Designing a nanobody against a RelE/ParE family toxin

The target is a type II toxin-antitoxin system RelE/ParE family toxin from Methylobacterium.

Target sequence: MRLRYTPEAADELERILNGISETSPSGGRRVLARIQAATDRLLDQPRSGPPTDLRPMRRTLARPYLIFYTLTEDEVVVVGIRHGARDPATMPDAPSDAP

Starting nanobody, numbered sequentially rather than by an antibody scheme: QVQLQESGGGLVQAGGSLRLSCAASGSVSIILTMGWYRQAPGKEREFVAGITLGGRTKYADSVKGRFTISRDNAKNTVYLQMNSLKPEDTAVYYCAVGVRPYGGKRLSDRDLYDYWGQGTQVTVSS

The predicted pose of the binder on its target:
């Protein structure tokens, strides 16, 4: 399996990481590591993220972000990355090391 | 660890074109920045071009309008299309990649880049 980002998702990732890193370089590195671990997990287990209502799109967690992706025969395609602040199970009760 | 392999260098007459490529491999799945530097004999290594994961680019003034940087994120490969080559473009060209967020740093900032290729020679004859 290969990992690919749509142009929009690559732009979102860049904005997120560089925005954090302007005030907290360690925070930016920590968020990048979580996103990389999540995408590495998808390469091993492409169907591990639950489906969304917008088929065929799936999602997975890289706290505090949600990674939205689709699958092809040989690719995991990241189509969006959004902050998961509105998900009570992932955000309000969990400690965060990111700024 | 990231391993970088440049290709596409060579000898060309002034006014000609070359296309450099650099493939990154290793244990890192996300490469945030990719770029090209060059070093002519007796000179310091200088920035040529850089590109972000989202496709934003920066060029040295001496190459604007003649060189185009691009990347293929699925292959972790960066390219440098060099047109209208001049003898002063003669140098060893180095691929460089960054795997850390760069915050507010510029793509021309050398400490942005974590891994460097061995270099490929470009020689432009007059």
């Amino acid at each position: 399996m290969r990992l690919r980002y749509t142009p929009e998702a690559a732009d979102e990732l860049e904005r997120i990481l560089n925005g954090i890193s302007e005030t907290s370089p360690s925070g930016g590195r920590r968020v990048l590591a979580r996103i990389q671990a999540a995408t590495d997990r998808l390469l091993d287990q492409p169907r591990s993220g639950p489906p969304t209502d917008l088929r065929p799109m799936r999602r997975t967690l890289a706290r505090p972000y949600l990674i939205f992706y689709t699958l092809t025969e040989d690719e995991v395609v990241v189509v969006g990355i959004r902050h998961g602040a509105r998900d009570p199970a992932t955000m309000p009760d969990a400690p965060s090391d990111a700024p | 660890q990231v391993q970088l392999q440049e290709s596409g260098g060579g000898l060309v007459q002034a006014g000609g074109s070359l296309r450099l490529s650099c493939a990154a491999s290793g244990s890192v799945s996300i490469i945030l920045t990719m770029g090209w530097y060059r070093q002519a004999p007796g000179k310091e290594r200088e920035f040529v071009a850089g590109i972000t994961l989202g496709g934003r680019t920066k060029y040295a003034d001496s190459v604007k309008g003649r060189f185009t940087i691009s990347r293929d994120n699925a292959k972790n490969t960066v390219y440098l299309q060099m047109n209208s080559l001049k003898p002063e473009d003669t140098a060893v060209y180095y691929c460089a990649v960054g795997v850390r967020p760069y915050g507010g740093k510029r793509l021309s900032d050398r400490d942005l880049y974590d891994y460097w290729g061995q270099g490929t020679q470009v020689t432009v004859s007059s």

All structures and binding effects here are computed predictions that await experimental testing.

Step 1. What does changing the binder's Pro101 to Gln, in CDR3, do to the strength of the complex?

Result: It is predicted to weaken it greatly. Pro101 rests against the target's Leu17, Gly28, Arg29 and Leu32, and with Gln no reliable bound arrangement emerges. This largely nonpolar patch probably suits a compact, rigid ring better than a flexible polar chain.

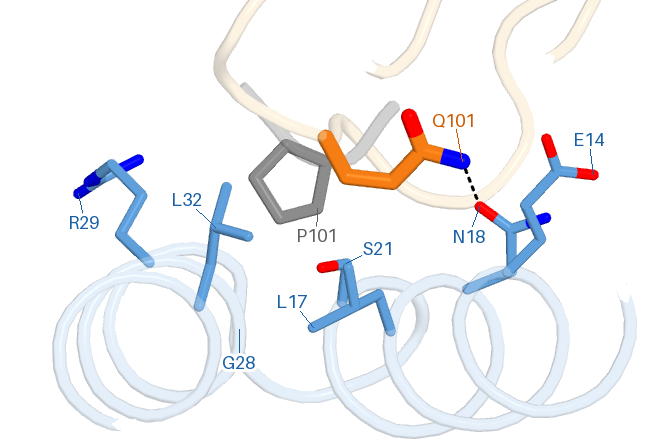
Pro101 to Gln, with the old side chain gray, the new one orange and target residues blue, including Leu17, Gly28, Arg29 and Leu32. Throughout, dashed lines are the polar contacts of just the one model drawn; the text counts only contacts that most of the models share.

Step 2. Is Gly54 to Lys, in the binder's CDR2, likely to be harmful to binding?

Result: Yes, it is predicted to be very harmful. The backbone of Gly54 hydrogen bonds to target Glu14, whereas the Lys variant cannot be placed with confidence. A long side chain may be hard to fit so near the target helix, despite the acidic residues there.

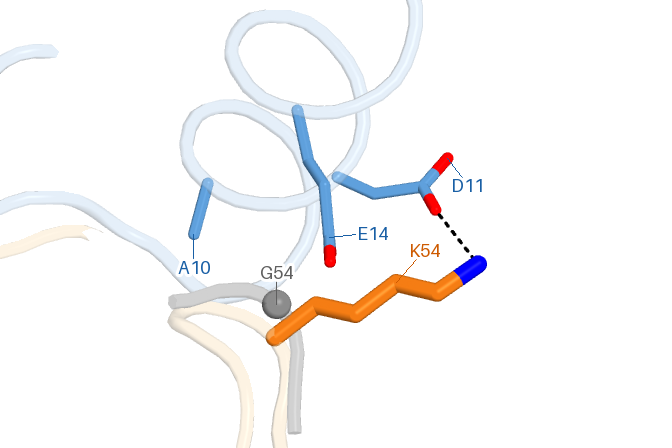
Gly54 to Lys, with target Ala10, Asp11 and Glu14.

Step 3. How would you characterise the impact of Val28 to Asp, in the binder's CDR1, on the bound state?

Result: The modelled bound state is destabilised. Val28 only grazes target Gln36, while Asp makes a backbone hydrogen bond with it. Elsewhere, binder Tyr102 gains packing against target Glu14, but binder Pro101 loses it against target Arg29. The new bond may come at the price of a poorer overall fit.

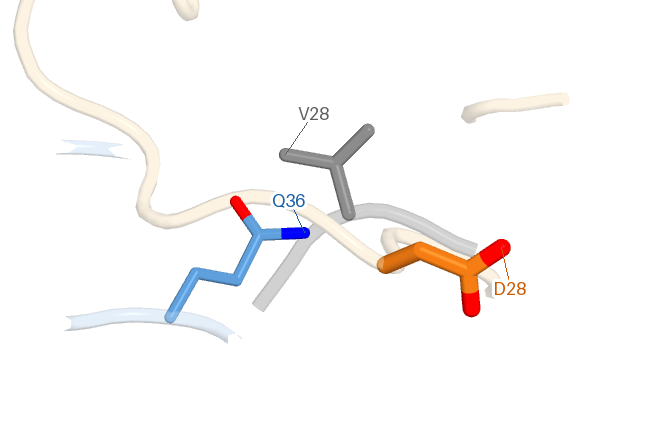
Val28 to Asp, with target Gln36.

Step 4. Does Arg56 to His, in the binder's CDR2, weaken or strengthen binding?

Result: Neither; predicted binding is steady, and Arg stays. Its salt bridge to target Glu14 gives way to faint contact with Asp11 and Glu14, suggesting that the bridge is dispensable in this design.

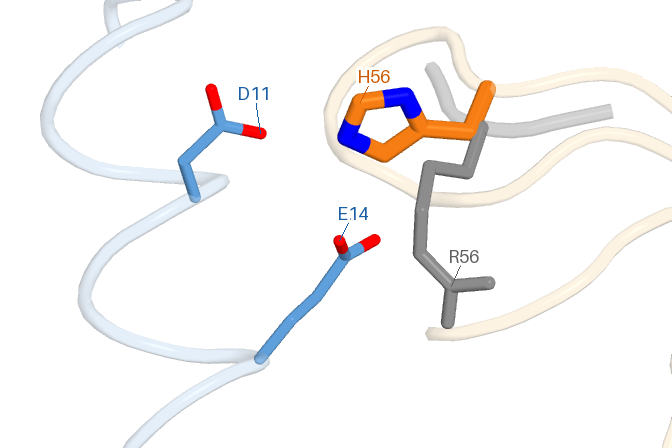
Arg56 to His, with target Asp11 and Glu14.

Step 5. Does Gly54 to Arg, in the binder's CDR2, hurt or help binding?

Result: It hurts predicted binding. Arg lies against target Pro7, Ala10 and Asp11 and forms a salt bridge with Asp11. However, target Glu14 loses both its backbone hydrogen bond with this position and its salt bridge with binder Arg56. As with Lys, a long side chain seems to disturb the seating of the loop.

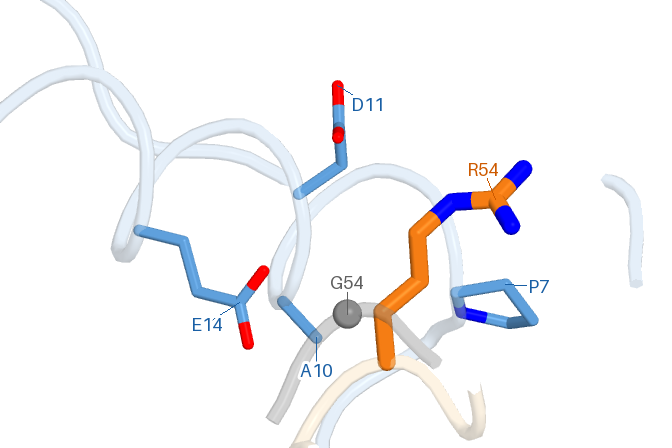
Gly54 to Arg, with target Pro7, Ala10, Asp11 and Glu14.

Step 6. Do the binder substitutions Ser29 to His in CDR1 and Thr52 to Tyr in CDR2 cost us anything in binding?

Result: No cost; computed binding holds, and the starting design remains the running best. His preserves the hydrogen bond from position 29 to target Asp40. Tyr gives up Thr's hydrogen bond to target Glu14 and only brushes it, while binder Pro101 loses its packing against target Arg29. The separate effects of the substitutions are unknown.

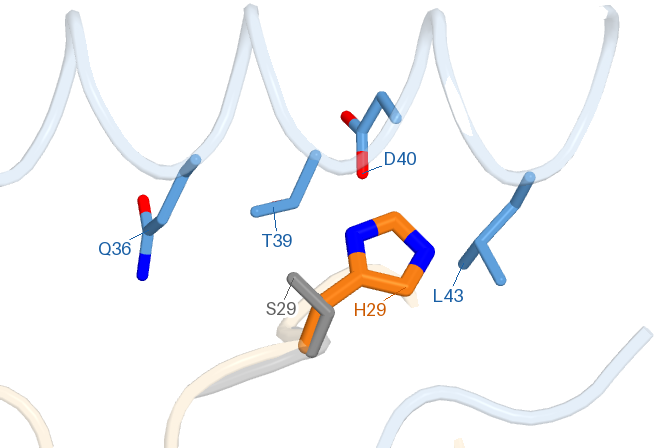
Ser29 to His, with target Gln36, Thr39, Asp40 and Leu43.

Step 7. What does Gly54 to Ala, in the binder's CDR2, do to the strength of the complex?

Result: It is predicted to strengthen it, and Ala54 enters the running best. Ala keeps the backbone hydrogen bond to target Glu14 and adds packing against Ala10 and Asp11. A methyl group apparently fills a small space without the disruption that Lys and Arg bring.

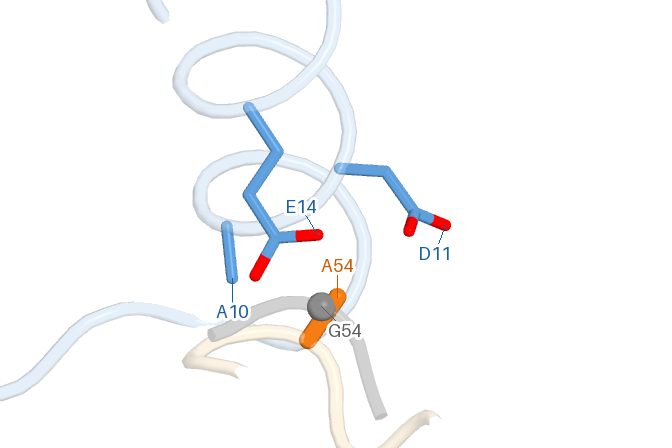
Gly54 to Ala, with target Ala10, Asp11 and Glu14.

Step 8. Are the binder substitutions Val28 to Ile in CDR1 and Ala54 to Gly in CDR2 likely to be harmful to binding?

Result: Yes, the pair is predicted to be harmful. In the running best, Val28 sits against target Gln36, but Ile makes no lasting contact. Gly54 only skims target Ala10, Asp11 and Glu14, and binder Ile30 loses its packing against target Ile35. Undoing step 7 plausibly contributes, though Ile28 may too.

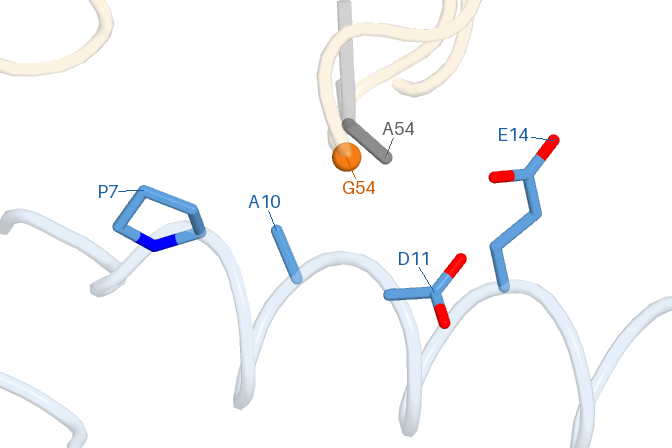
Ala54 to Gly, with target Pro7, Ala10, Asp11 and Glu14.

Step 9. How would you characterise the impact of Arg56 to Val, in the binder's CDR2, on the bound state?

Result: The modelled bound state is destabilised. The salt bridge to target Glu14 disappears with no steady contact in its place, and binder Ile30 comes away from target Ile35. Since His was tolerated in the starting design, lost charge may not be the whole explanation. Short, nonpolar Val may simply suit this acidic surface less well.

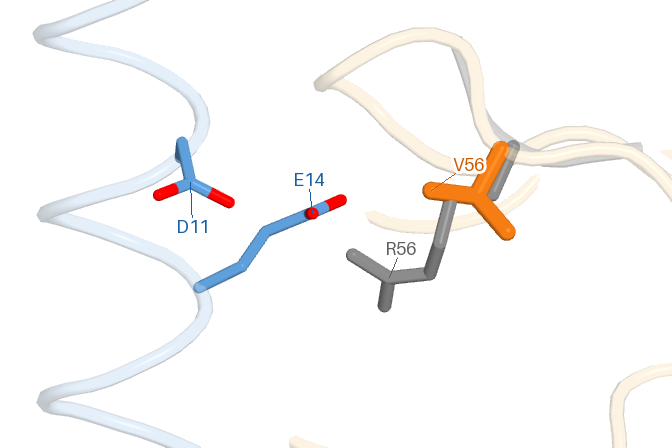
Arg56 to Val, with target Asp11 and Glu14.

Step 10. Does Thr52 to Ser, in the binder's CDR2, weaken or strengthen binding?

Result: It strengthens predicted binding, and Ser52 joins Ala54 in the running best. Ser lacks Thr's methyl group but still hydrogen bonds to target Glu14, while binder Tyr102 loses a hydrogen bond to target Asn18. These contacts do not explain the gain.

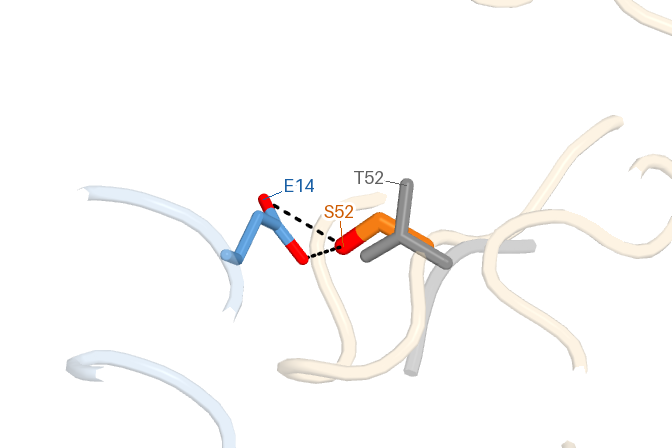
Thr52 to Ser, with target Glu14.

Step 11. Do Val99 to Pro and Arg100 to Glu, together in the binder's CDR3, hurt or help binding?

Result: They help predicted binding, and both are carried forward. Pro, like Val, scarcely reaches target Leu32. Arg100 has no stable partner, whereas Glu settles against target Arg29. Binder Ser29 gains a backbone hydrogen bond to target Gln36 and binder Ile30 gains packing against target Tyr5 and Leu13, although binder Ala54 leaves target Ala10. Pro may stiffen the loop and Glu may complement the nearby positive charge, but neither can be credited alone.

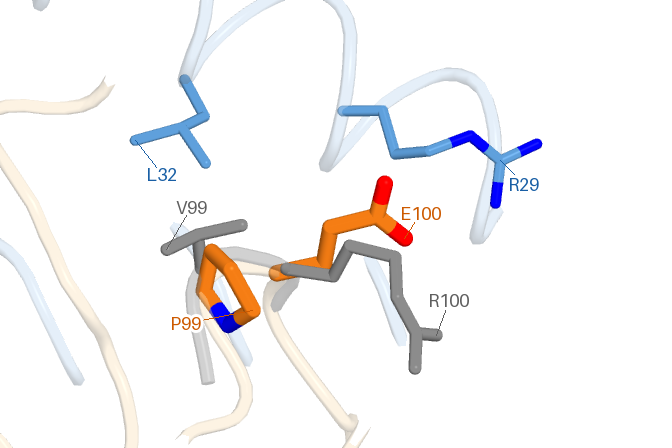
Val99 to Pro and Arg100 to Glu, with target Arg29 and Leu32.

Step 12. Does Ile30 to Val, in the binder's CDR1, cost us anything in binding?

Result: Yes, a great deal of predicted binding is lost. Ile30 nestles among target Tyr5, Leu13, Leu32 and Gln36, with a backbone hydrogen bond to Gln36. Val keeps only the packing against Tyr5 and Gln36. Binder Ser29, Leu32 and Pro101 also lose contacts, though binder Leu53 gains target Ala10. Ile's extra carbon seems necessary to reach the target's leucines.

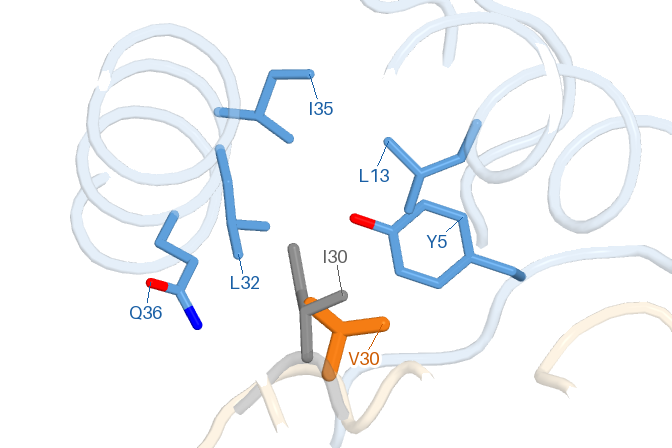
Ile30 to Val, with target Tyr5, Leu13, Leu32, Ile35 and Gln36.

Step 13. What does Arg110 to Glu, in the binder's CDR3, do to the strength of the complex?

Result: Nothing notable is predicted, and Arg stays. Neither residue makes lasting contact with the target, which probably explains why reversing the charge matters so little.

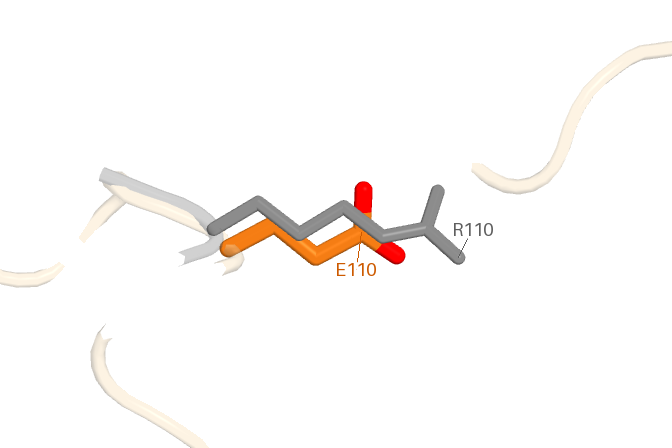
Arg110 to Glu, with no target residue close enough to draw.

Step 14. Are the binder substitutions Ile30 to Val in CDR1 and Arg110 to Glu in CDR3 likely to be harmful together?

Result: Yes, they are predicted to be very harmful. Val30 makes only glancing contact with target Leu13, Leu32 and Gln36, and position 110 remains unengaged. Binder Ser29 and Pro101 lose contacts, although binder Tyr102 gains a hydrogen bond to target Glu14. Steps 12 and 13 point to Val30 as the cause.

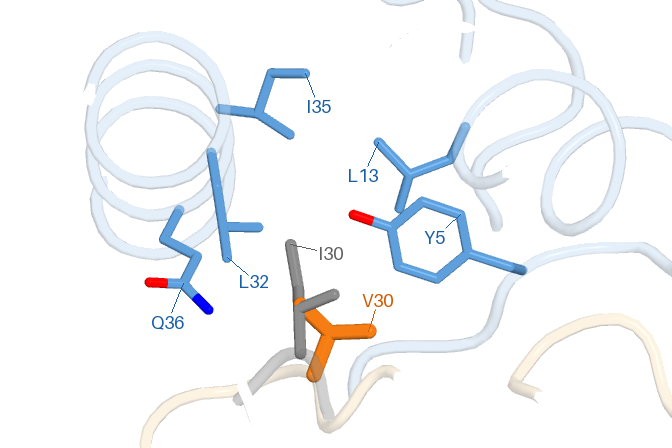
Ile30 to Val, with target Tyr5, Leu13, Leu32, Ile35 and Gln36.

Step 15. How would you characterise the impact of Arg106 to Lys and Arg110 to Glu, both in the binder's CDR3, on the bound state?

Result: The modelled bound state is essentially unaltered, and neither is kept. These positions have no steady target contact before or after, so their side chains likely contribute little.

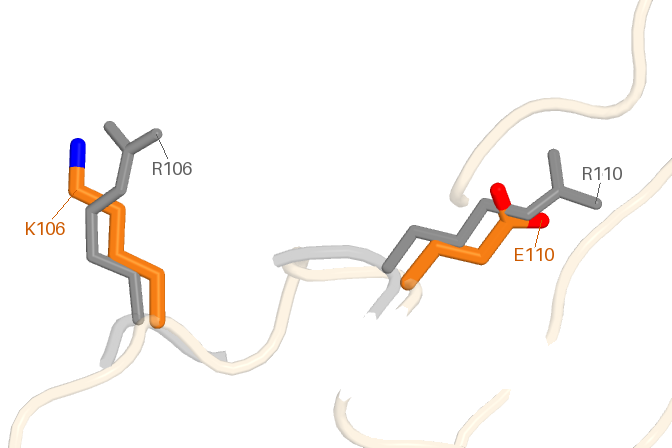
Arg106 to Lys and Arg110 to Glu, with no target residue close enough to draw.

Step 16. Does Leu53 to Ala, in the binder's CDR2, weaken or strengthen binding?

Result: It sharply weakens predicted binding. Leu53 leans on target Leu13 and makes a backbone hydrogen bond to Glu14, while the Ala variant finds no convincing placement. Ala has the same backbone groups, so the missing hydrophobic bulk is the likely cause.

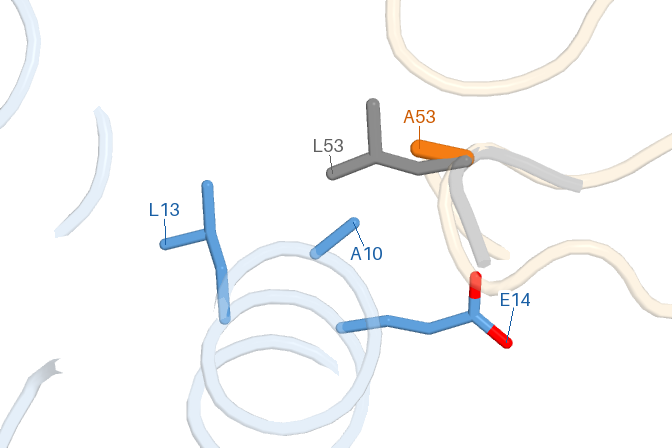
Leu53 to Ala, laid onto the earlier design's pose, with target Ala10, Leu13 and Glu14.

Step 17. Do Ile30 to Val and Thr33 to Ser, both in the binder's CDR1, hurt or help binding?

Result: They hurt predicted binding severely, leaving the bound arrangement uncertain. Thr33 has no lasting target contact, whereas Ile30 reaches the patch around target Leu13 and Leu32. Val30 alone could account for a large loss, and Ser33 does not rescue it.

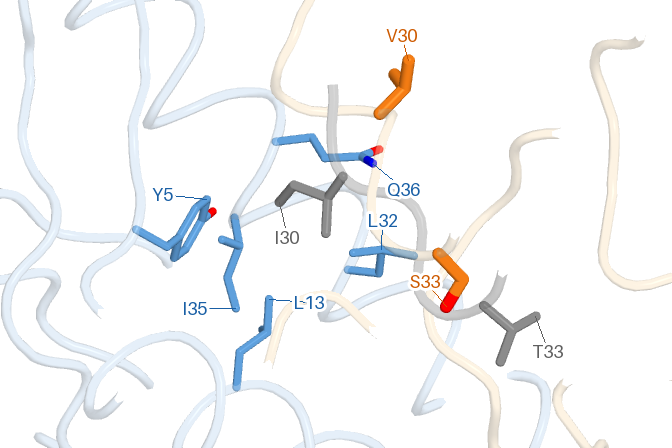
Ile30 to Val and Thr33 to Ser, with target Tyr5, Leu13, Leu32, Ile35 and Gln36.

Step 18. Does Tyr102 to Asp, in the binder's CDR3, cost us anything in binding?

Result: No cost; computed binding holds, and Tyr stays. Asp retains the packing and backbone hydrogen bond with target Asn18 and adds a side-chain hydrogen bond to it. Binder Gly103 shifts its backbone bond from target Asn18 to Ser21, and binder Pro101 loses its packing against Asn18. The aromatic ring appears replaceable.

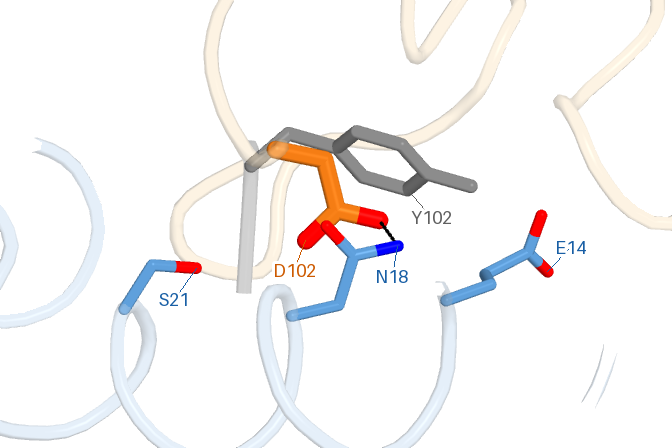
Tyr102 to Asp, with target Glu14, Asn18 and Ser21.

Step 19. What does Leu32 to Trp, in the binder's CDR1, do to the strength of the complex?

Result: It is predicted to weaken it greatly. Binder Leu32 fits against the target's Glu14, Leu17 and Leu32, and with Trp no dependable complex is modelled. The large ring system is probably too bulky for this spot.

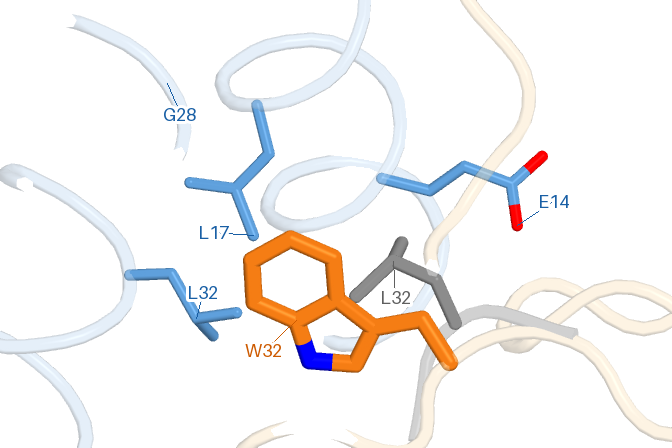
Leu32 to Trp, laid onto the earlier design's pose, with target Glu14, Leu17, Gly28 and Leu32.

The overall best design comes from step 11 and is predicted to bind far better than the start. It carries Thr52 to Ser, Gly54 to Ala, Val99 to Pro and Arg100 to Glu, and its interface is modelled with confidence.

Final sequence: QVQLQESGGGLVQAGGSLRLSCAASGSVSIILTMGWYRQAPGKEREFVAGISLAGRTKYADSVKGRFTISRDNAKNTVYLQMNSLKPEDTAVYYCAVGPEPYGGKRLSDRDLYDYWGQGTQVTVSS

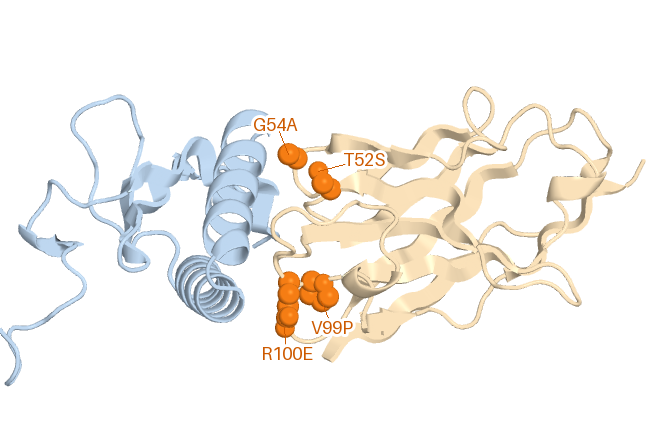
The final complex, with the target pale blue, the binder pale orange and the side chains that differ from the start as orange spheres.

Against this target, the predictions favor closely sized nonpolar side chains on the helical surface around target Leu13, Leu17 and Leu32. The binder's Ile30, Leu32, Leu53 and Pro101 supply them and appear to carry the interface.

Around that core, they favor small residues in CDR2, with Ser52 and Ala54 hydrogen bonding to target Glu14, and Arg56 pairing with target Asp11 and Glu14. In CDR3 they favor Pro99 together with Glu100 beside target Arg29. Backbone hydrogen bonds link binder Ser29 to target Gln36, and binder Tyr102 and Gly103 to target Asn18. Binder positions 102, 106 and 110 tolerate the substitutions tried.

The predictions argue against shortening the binder's Ile30 or Leu53, enlarging its Leu32 to Trp, replacing Pro101 with Gln, or placing Lys or Arg at 54, Asp at 28 or Val at 56. They favor additions that preserve the existing fit, as Ala54 does, over a new salt bridge or hydrogen bond that disturbs it.